Target, an ABM domain-containing protein from Pseudomonadota (possibly one domain of a longer chain): MTAMNVVHMRVKPGKEDDYVRLHQEMDIRSMPGGRNFWLIRSGERSFVVVGEWDSLEAMANARPAMVANLDKLRPLLEDLGGGRGLTEPWSGEVSLHVKP

Starting binder, a nanobody (VHH) of 125 residues: EVQLLESGGGLVQPGGSLRLSCAASGRTFIIIYMGWFRQAPGKGREFVATISLINGATYYGDSVKGRFTISRDNSKNTAYLQMNSLRAEDTAVYYCAAAPVIALDIDSERQYYYWGQGTQVTVSS

Predicted complex (target, then binder):
């Protein structure tokens, strides 16, 4: 069953272009079970990553690769505060997909 | 919702062992990680250990690595924390916690949505 993750991050002032460039350089095709990947810019320094996966298990197995990619981004990221750290994630299986 | 039922705390001598249990009930299919945080008097919560219910991957805080082992039994929706070589600094309230997300900051308490009531572990001569 299709699974998705959504990760909010906030970038340090002046690091926005570097952040986007690092994402462009990432080889997401090396993650088994990954389908599509989107980077949404939701504000000047606010970004949301959306990943689509074959299954929740594929996503869970990809965590080490996702963390390795995040490690490249950490120097560009601002702590979100309130105990959240550098990332605020959501994930799960898709319960409803409405197609045009 | 998810409810977490903790057990296994108590008083133990230095060098001793304890095993904590945490059983999940309710909407357990949403849980991705189960683990423990602990809180000593006058301190904030400290990440102890967590395990993926999806693929069994385990993660440990630096202060417990090599002494504590986290495990799971998915048929019972239960996680276990085996605590060996206990020290006085391990004295704390241990809180079971569950996360419904693939947490990238695995030691961030805010990524754990469900919490047990806590169980006291005291390591004392």
């Amino acid at each position: 069953m299709t699974a998705m993750n959504v990760v909010h991050m906030r970038v340090k002032p002046g690091k926005e272009d570097d952040y986007v460039r690092l994402h462009q350089e990432m080889d997401i095709r090396s993650m088994p079970g990954g389908r599509n990947f989107w980077l949404i810019r939701s504000g000047e320094r606010s970004f949301v990553v959306v990943g689509e996966w074959d299954s929740l298990e594929a996503m869970a197995n990809a965590r080490p690769a996702m963390v390795a990619n995040l490690d490249k981004l950490r120097p560009l990221l601002e702590d979100l505060g309130g105990g959240r750290g550098l990332t605020e994630p959501w994930s799960g299986e898709v319960s409803l997909h409405v197609k045009p | 919702e998810v409810q977490l039922l903790e057990s296994g705390g108590g008083l133990v001598q230095p060098g001793g062992s304890l095993r904590l249990s945490c059983a999940a009930s309710g909407r357990t299919f949403i849980i991705i990680y189960m683990g423990w945080f602990r809180q000593a008097p006058g301190k904030g919560r400290e990440f102890v250990a967590t395990i993926s219910l999806i693929n069994g991957a385990t993660y440990y805080g630096d202060s417990v690595k090599g002494r504590f082992t986290i495990s799971r039994d998915n048929s019972k929706n239960t996680a276990y924390l085996q605590m060996n070589s206990l020290r006085a600094e391990d004295t704390a309230v241990y809180y079971c916690a569950a996360a419904p997300v693939i947490a990238l900051d695995i030691d961030s308490e805010r990524q754990y949505y469900y919490w047990g009531q806590g169980t006291q572990v005291t390591v004392s001569s």

Residues in both chains are numbered sequentially along the sequences shown, so the nanobody positions do not follow an antibody numbering scheme.

The site on the target has three parts. A helical surface supplies L56, E57, M59, A60, N61, R63, M66, V67, L70 and R74, a mixture of greasy side chains and charged ones. Beside it lie strand residues N5, P89, W90 and S91. A glycine-rich loop, G82 to T87, completes the site.

The starting nanobody met this surface with two of its loops. From CDR2, I54, N55 and Y59 reached the helical part. From CDR3, the stretch from V101 to Q111 ran across the helices, the strands and the glycine-rich loop. Structures and binding outcomes alike were computed by a model, not measured at the bench, so every result below is a prediction.

Each round made one or two mutations in the incumbent, the best design so far. A variant became the new incumbent only if it scored above the old one.

## Round 1: V101T

V101, in CDR3, was a small greasy residue resting against P89 and W90 of the target. V101T kept a similar size but added a hydroxyl group.

The variant scored level with the incumbent, which stayed as it was. T101 was modelled with side-chain hydrogen bonds to S91, both to its backbone and to its side chain, in place of the contacts with P89 and W90. Binder residues D105 and Q111 each lost a hydrogen bond to the backbone of T87. The polar gains and the losses probably offset one another.

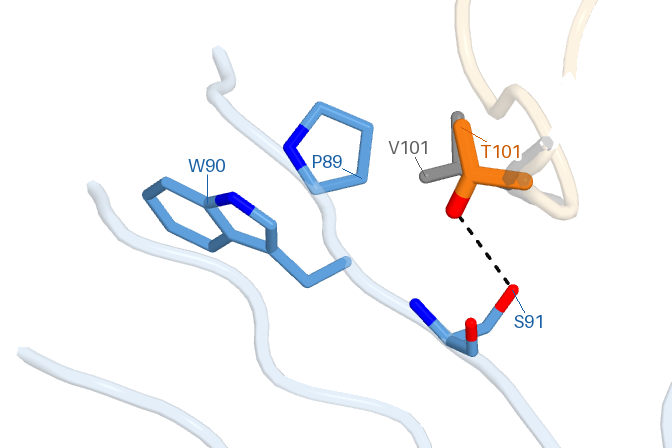
Close-up of V101T near target residues P89, W90 and S91, with the old side chain in gray, the new one in orange and the target's residues in blue. In every panel, a dashed line is a polar contact in that particular model; some don't hold up in repeat predictions, and the text doesn't count them.

## Round 2: R110P

R110, near the far end of CDR3, lay against G83 and R84, and its side chain hydrogen-bonded to the backbone of G82. R110P removed the long, charged side chain.

Again the score was level, and the incumbent was kept. P110 still touched G83 and R84 but had no hydrogen bond to G82, and D105 lost its bond to the backbone of T87. The arginine's charge and reach were probably contributing little here.

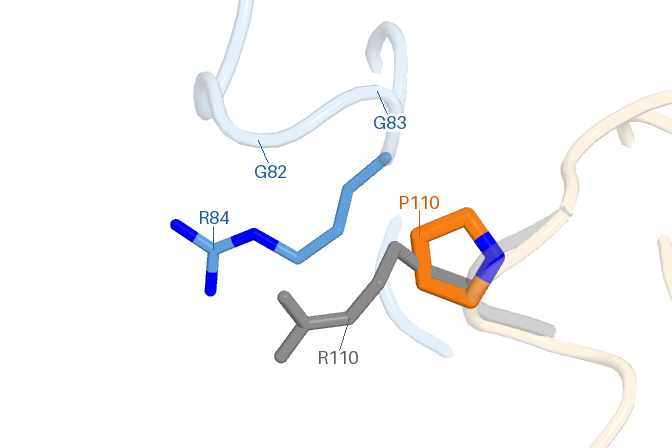
Close-up of R110P with target residues G82, G83 and R84.

## Round 3: L104N/I106V

L104 sat in the middle of CDR3, against V7 and L70, while its backbone hydrogen-bonded to R63. I106 lay against R63. L104N replaced a greasy side chain with a polar one, and I106V trimmed a greasy one slightly.

The double mutant scored far below the incumbent and was dropped. The model could not place either new residue with confidence, so its contacts say little. A polar amide facing V7 and L70 is a plausible cause, but the two mutations were not separated.

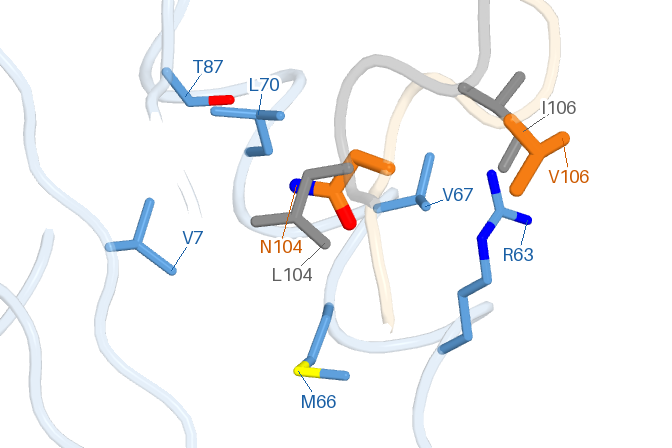
Close-up of L104N/I106V with target residues V7, R63, M66, V67, L70 and T87.

## Round 4: I102H

I102 touched M59, A60 and R63, and its backbone hydrogen-bonded to S91. I102H put a flat, more polar ring in its place.

There was nothing to choose between the two designs: the variant scored level, and I102 stayed. H102 kept the backbone bond to S91 and the contacts with M59 and R63, gaining M66 but losing A60. The ring's extra size may have made up for its greater polarity.

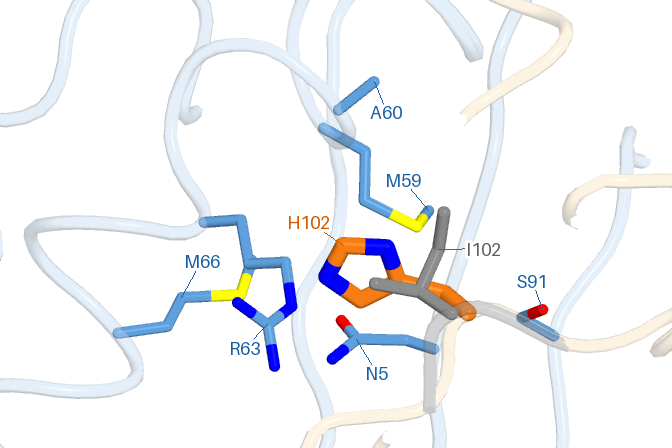
Close-up of I102H with target residues N5, M59, A60, R63, M66 and S91.

## Round 5: L104Y/E109Y

Position 104 came up again, this time with a large aromatic residue. L104 still touched V7 and L70 and hydrogen-bonded through its backbone to R63. E109, also in CDR3, made only slight contact with G83.

Below the incumbent was where this pair scored, so neither mutation was carried forward. Y104 kept the backbone bond to R63 and the contact with L70, and exchanged V7 for V67. Y109 had no lasting contact with the target. Tyrosine's bulk and hydroxyl may suit this greasy spot less well than leucine, though E109Y could share the blame.

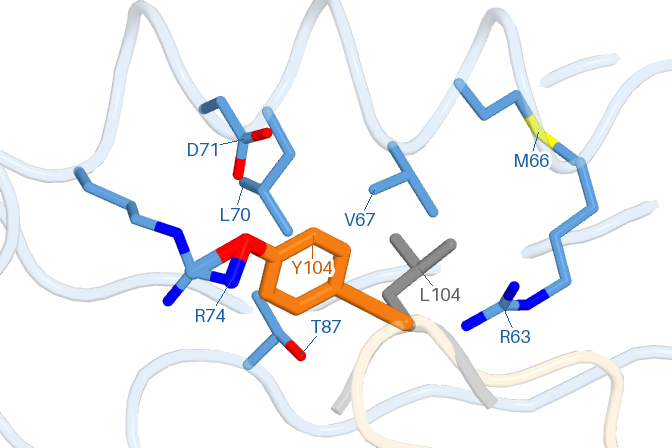
Close-up of L104Y with target residues R63, M66, V67, L70, D71, R74 and T87.

## Round 6: V101H/I102F

Two neighbours changed together. V101 touched P89 and W90; I102 touched M59, A60 and R63, with its backbone bonded to S91. Both mutations introduced rings, one polar and one greasy.

This variant scored above the incumbent and replaced it, so H101 and F102 were carried forward. H101 stayed against W90 and its side chain hydrogen-bonded to the backbone of S91. F102 kept all the contacts of I102 and added M66. Elsewhere, L104 moved from V7 to V67, while Y59 lost a hydrogen bond to R63 and D105 lost one to the backbone of T87. The larger greasy surface of F102 probably helped, but the gain belongs to the pair.

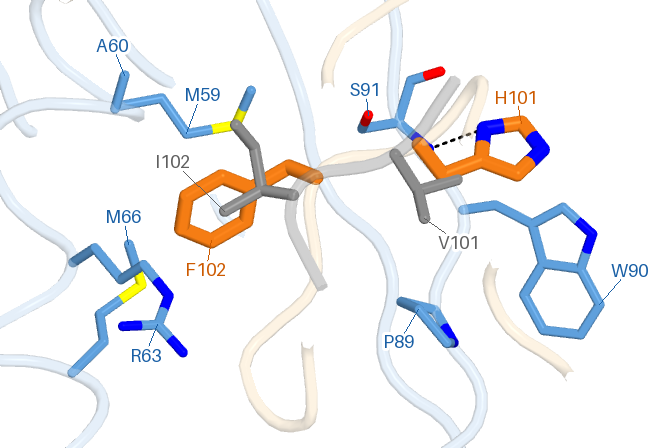
Close-up of V101H/I102F with target residues M59, A60, R63, M66, P89, W90 and S91.

## Round 7: I54L/F102V

I54, in CDR2, touched L56, E57 and A60. F102 covered M59, A60, R63 and M66. I54L rearranged a greasy side chain without changing its size, whereas F102V removed a ring.

The pair scored below the incumbent, and both original residues stayed. L54 lost E57, and V102 kept only M59 and the backbone bond to S91. D105 and Q111 regained hydrogen bonds to the backbone of T87, but N55 lost its contact with A60 and L104 its contact with V67. Valine is probably too small to cover what phenylalanine covered, although I54L may also have cost something.

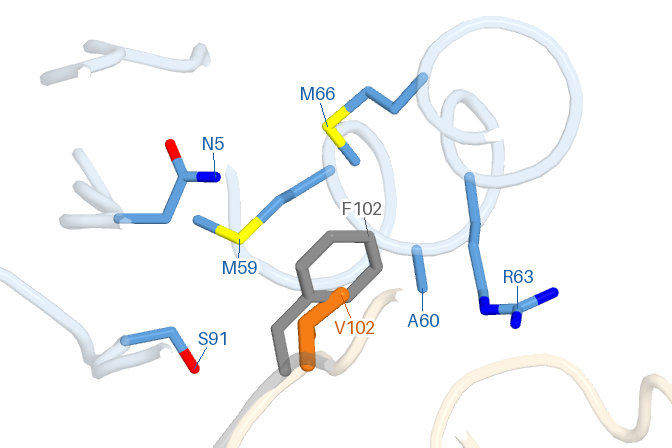
Close-up of F102V with target residues N5, M59, A60, R63, M66 and S91.

## Round 8: F102D

Here F102 was changed alone, from a greasy ring in contact with M59, A60, R63 and M66 to a short, negatively charged side chain. The positive charge of R63 lay within reach.

F102D scored below the incumbent and went no further. D102 did form a salt bridge with R63, its backbone bond to S91 survived, and Y59 regained a hydrogen bond to R63. All the greasy contacts of F102 were gone, however, as was L104's contact with V67. One salt bridge probably could not repay that loss.

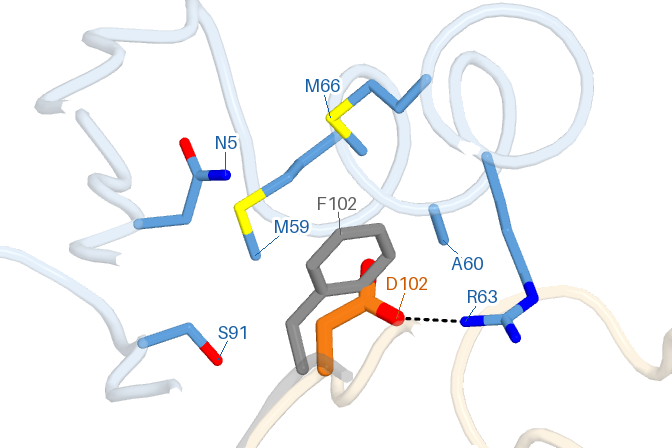
Close-up of F102D with target residues N5, M59, A60, R63, M66 and S91.

## Round 9: N55M

N55, in CDR2, used its side chain to hydrogen-bond with N61 and with the backbone of A60, and it also touched A60. N55M kept a side chain of moderate length but took away the amide.

The result was far below the incumbent, and N55 was retained. The model gave no trustworthy placement for M55, so its new contacts are unknown. Methionine cannot replace the amide's hydrogen bonds, which is the likeliest reason.

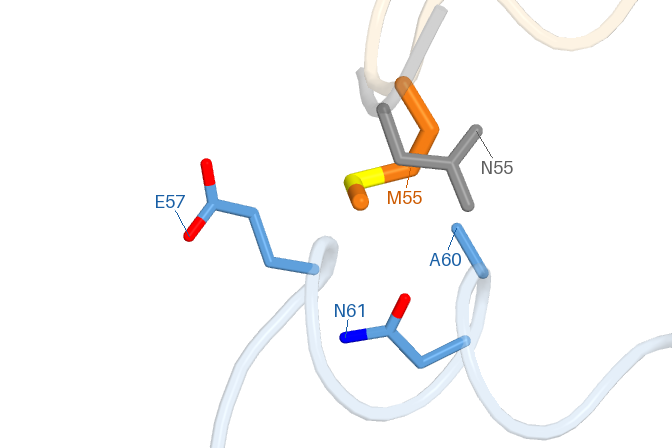
Close-up of N55M with target residues E57, A60 and N61.

## Round 10: F102Y/A103E

F102Y added only a hydroxyl to the ring facing M59, A60, R63 and M66. A103, next to it, had met the target through a backbone hydrogen bond to R63, and A103E gave it a long, negatively charged side chain.

Together they scored far below the incumbent, and neither was kept. Y102 lost A60 but held its other contacts. E103 kept the backbone bond and added a contact with P89, while D105 lost its hydrogen bond to the side chain of T87. A charged side chain against a proline is a doubtful exchange, but these contacts do not fully explain so large a drop or divide it between the mutations.

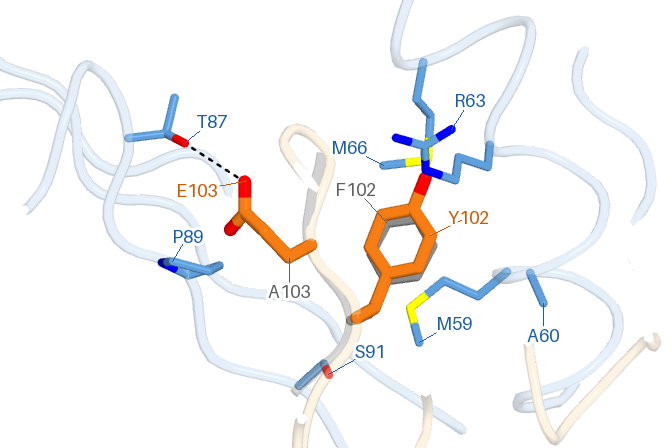
Close-up of F102Y/A103E with target residues M59, A60, R63, M66, T87, P89 and S91.

## Round 11: Y33I/Y59F

Both mutations removed a tyrosine hydroxyl, and Y33I removed the ring as well. Y33, in CDR1, only grazed R63, while Y59, in CDR2, lay against the same arginine.

The double mutant scored far below the incumbent, so both tyrosines stayed. I33 had no lasting target contact, yet F59 still lay against R63. The visible losses were in CDR3: H101 lost its bond to the backbone of S91, and F102 lost R63 and M66. L104 regained V7, and Q111 gained hydrogen bonds to T87. The contacts suggest that CDR3 was disturbed, but not which mutation was responsible.

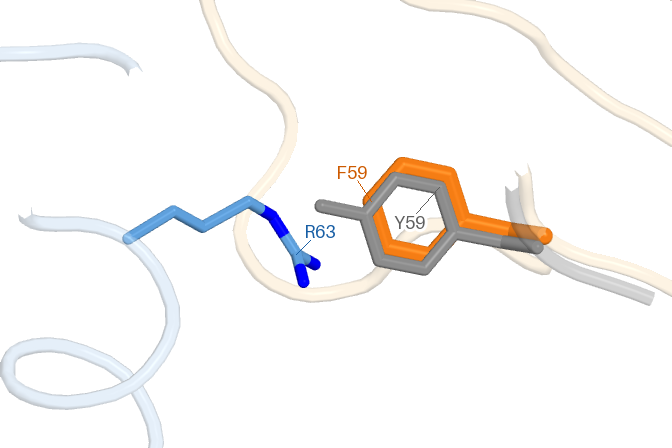
Close-up of Y59F with target residue R63.

## Round 12: D105E

D105, in CDR3, formed a salt bridge with R74 and a side-chain hydrogen bond with T87. D105E kept the negative charge and lengthened the side chain by one carbon.

The longer acid scored above the incumbent, and E105 joined H101 and F102 in the new one. The salt bridge with R74 was no longer present. Instead E105 touched G85 and L86 and hydrogen-bonded to the backbone of L86 and T87, keeping its bond to the T87 side chain. S108 also regained a hydrogen bond to the backbone of G83. The extra length probably let the acid engage the loop more fully.

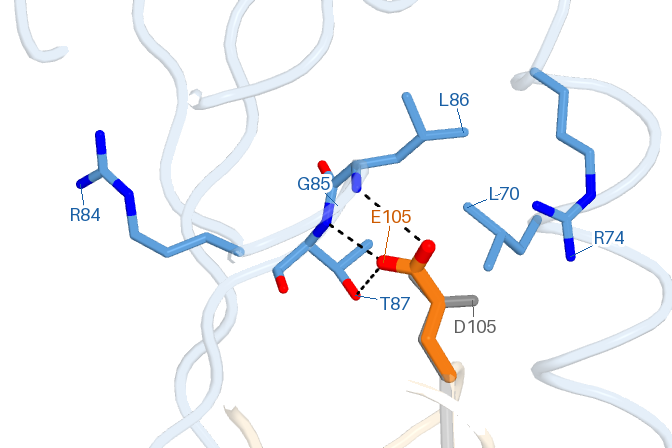
Close-up of D105E with target residues L70, R74, R84, G85, L86 and T87.

## Round 13: F102N

Position 102 was changed alone once more. F102 still touched M59, A60, R63 and M66, and F102N offered a small, polar, uncharged side chain instead.

It scored below the incumbent, leaving F102 in place. N102 touched only M59, though its backbone bond to S91 remained. Y59 regained a hydrogen bond to R63, and L104 lost V67. As with the aspartate, the likely cost was the lost greasy surface.

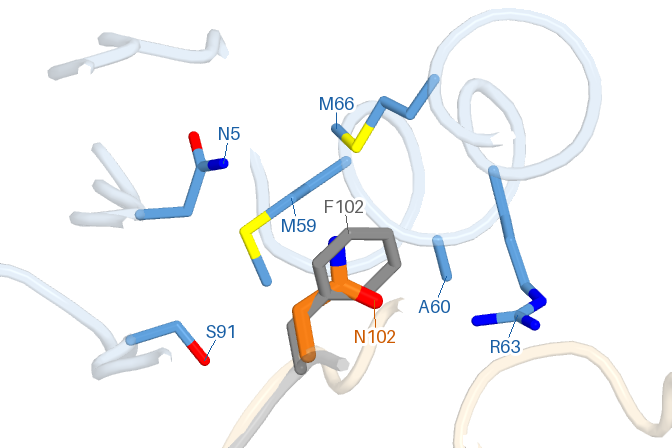
Close-up of F102N with target residues N5, M59, A60, R63, M66 and S91.

## Round 14: I106V/Y113N

I106V returned with a different partner. I106 lay against R63, and Y113, at the end of CDR3, made slight contact with W90. Y113N replaced that aromatic ring with a small amide.

The score fell below the incumbent's, and both residues were restored. V106 still touched R63, N113 had no lasting contact, and R110 lost its hydrogen bond to the backbone of G82. The lost ring beside W90 may matter, but the pair leaves the cause open.

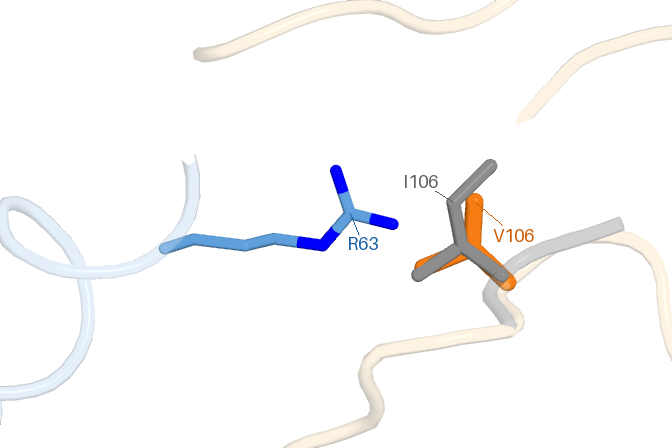
Close-up of I106V with target residue R63.

## Round 15: I54M

I54 touched L56, E57 and A60. I54M kept the position greasy but exchanged a branched side chain for a longer, more flexible one.

On its own, this mutation scored below the incumbent, so I54 stayed. M54 kept L56 and A60 but lost E57, and E105 lost its contact with G85. The compact, branched isoleucine probably fits this patch better than flexible methionine.

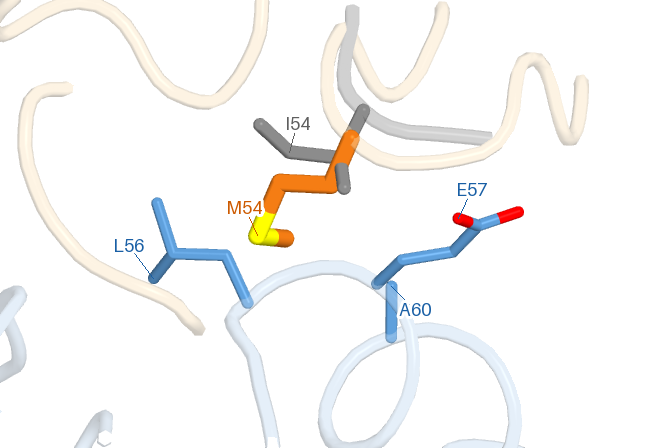
Close-up of I54M with target residues L56, E57 and A60.

## Round 16: I54M/L104W

The same CDR2 mutation came back alongside the largest natural side chain at position 104. In the incumbent, L104 touched M66, V67 and L70, with its backbone bonded to R63.

This variant scored far below the incumbent and was not kept. M54 now touched only L56. W104 had many contacts: V67, L70, D71, R74, L77, L86 and T87, with a side-chain hydrogen bond to D71. But E105 lost G85 and its bond to the backbone of T87, and S108 lost its bond to G83. The bulky tryptophan probably crowded its neighbours, though I54M also contributed to the change.

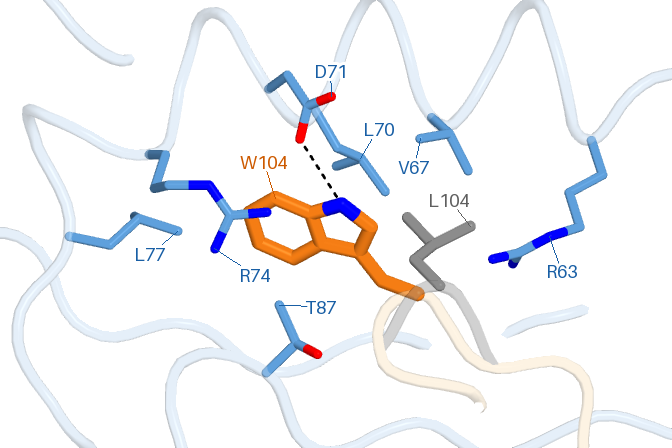
Close-up of L104W with target residues R63, V67, L70, D71, R74, L77 and T87.

## Round 17: F102R

F102 still covered M59, A60, R63 and M66. F102R replaced the ring with a long, positively charged side chain.

The score dropped far below the incumbent's, and F102 was kept. R102 could not be placed with confidence, so no contacts can be read from the model. A positive charge next to R63 and among greasy residues is probably unfavourable.

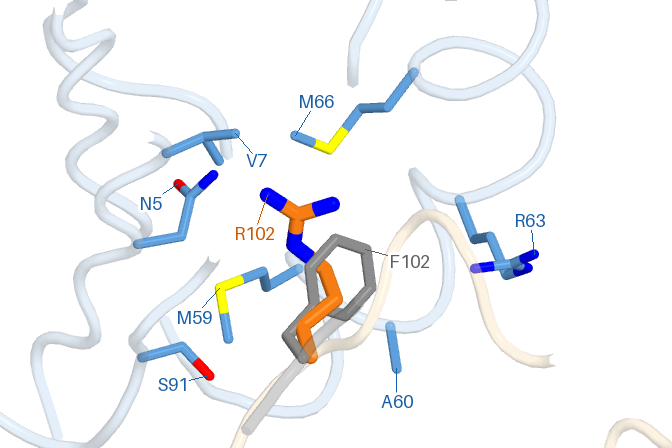
Close-up of F102R with target residues N5, V7, M59, A60, R63, M66 and S91.

## Round 18: S108K

S108, in CDR3, hydrogen-bonded through its short side chain to the backbone of G83. S108K put a long, positively charged side chain there.

The variant scored above the incumbent and took its place, adding K108 to H101, F102 and E105. K108 gave up the hydrogen bond and lay against R84 and G85. Its length probably provided the benefit, since its charge matches that of R84.

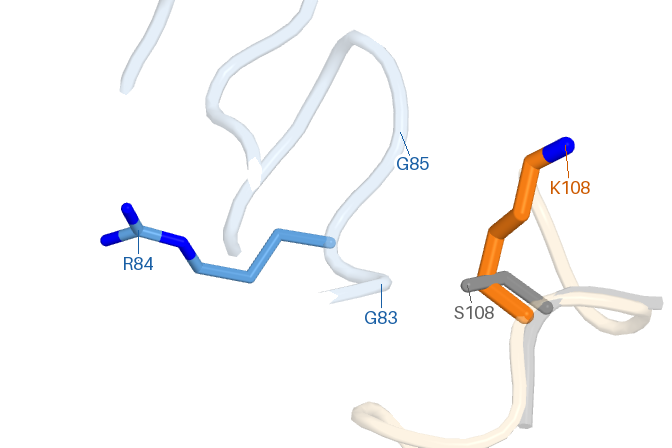
Close-up of S108K with target residues G83, R84 and G85.

## Round 19: R110G

R110 now touched G82, G83 and R84. R110G removed the side chain altogether.

The two designs scored level, and R110 remained. G110 formed a backbone-to-backbone hydrogen bond with G83, and Q111 gained a hydrogen bond to the backbone of R84. These new bonds may have made up for the lost side-chain contacts.

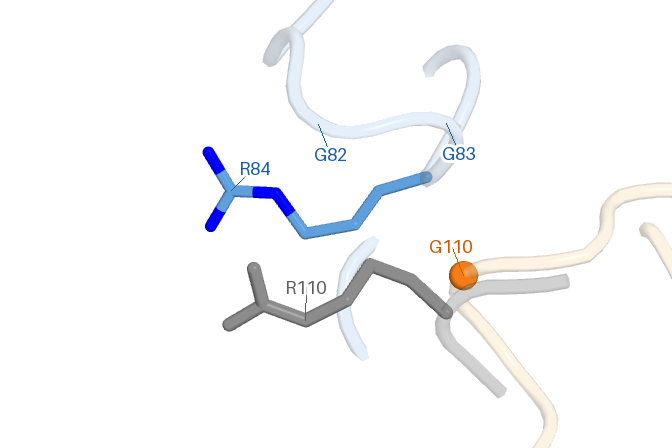
Close-up of R110G with target residues G82, G83 and R84.

## The best design

The best design carried V101H, I102F, D105E and S108K, and was predicted to score far above the starting nanobody: EVQLLESGGGLVQPGGSLRLSCAASGRTFIIIYMGWFRQAPGKGREFVATISLINGATYYGDSVKGRFTISRDNSKNTAYLQMNSLRAEDTAVYYCAAAPHFALEIDKERQYYYWGQGTQVTVSS

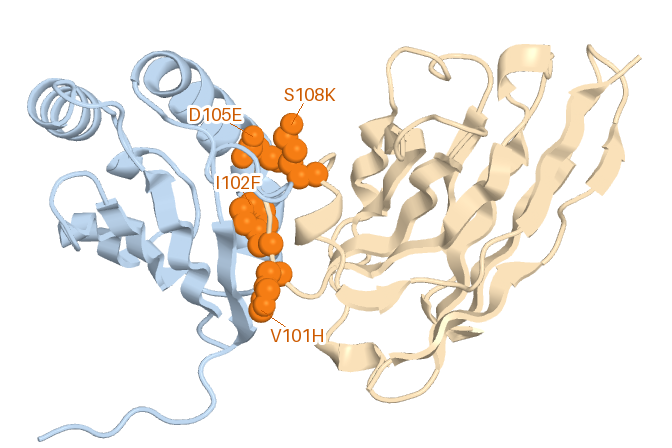
The whole final complex, with the target in pale blue, the binder in pale orange and the side chains that differ from the start as orange spheres.

## What this target wants from a binder

The predictions favor a large, greasy aromatic residue at 102, facing M59, A60, R63 and M66. Changed alone, F102 lost ground to aspartate, asparagine and arginine; valine and tyrosine also failed, but in pairs. Even a salt bridge to R63 did not compensate. At 101, threonine equalled valine, and histidine was tested only with I102F, so its own share is unknown.

Position 104 appears to want leucine against the greasy helical patch. Asparagine, tyrosine and tryptophan all scored lower there, though each came with a second mutation. In CDR2, isoleucine is favored at 54 and asparagine at 55, where its amide bonds with A60 and N61.

Facing the glycine-rich loop, a long acid at 105 and a long side chain at 108 are favored, and each was tested alone. Position 110 is tolerant: proline and glycine both matched arginine, leaving it free for other needs. Y33, Y59, A103, I106 and Y113 are best left alone for now, as their mutations scored lower but only in pairs.

What to avoid is polar or charged replacement of F102, loss of the amide at 55, and bulk at 104 that may disturb its neighbours. Nor should contacts simply be counted: W104 made many and its variant still fell far behind, while E105 gave up a salt bridge and came out ahead.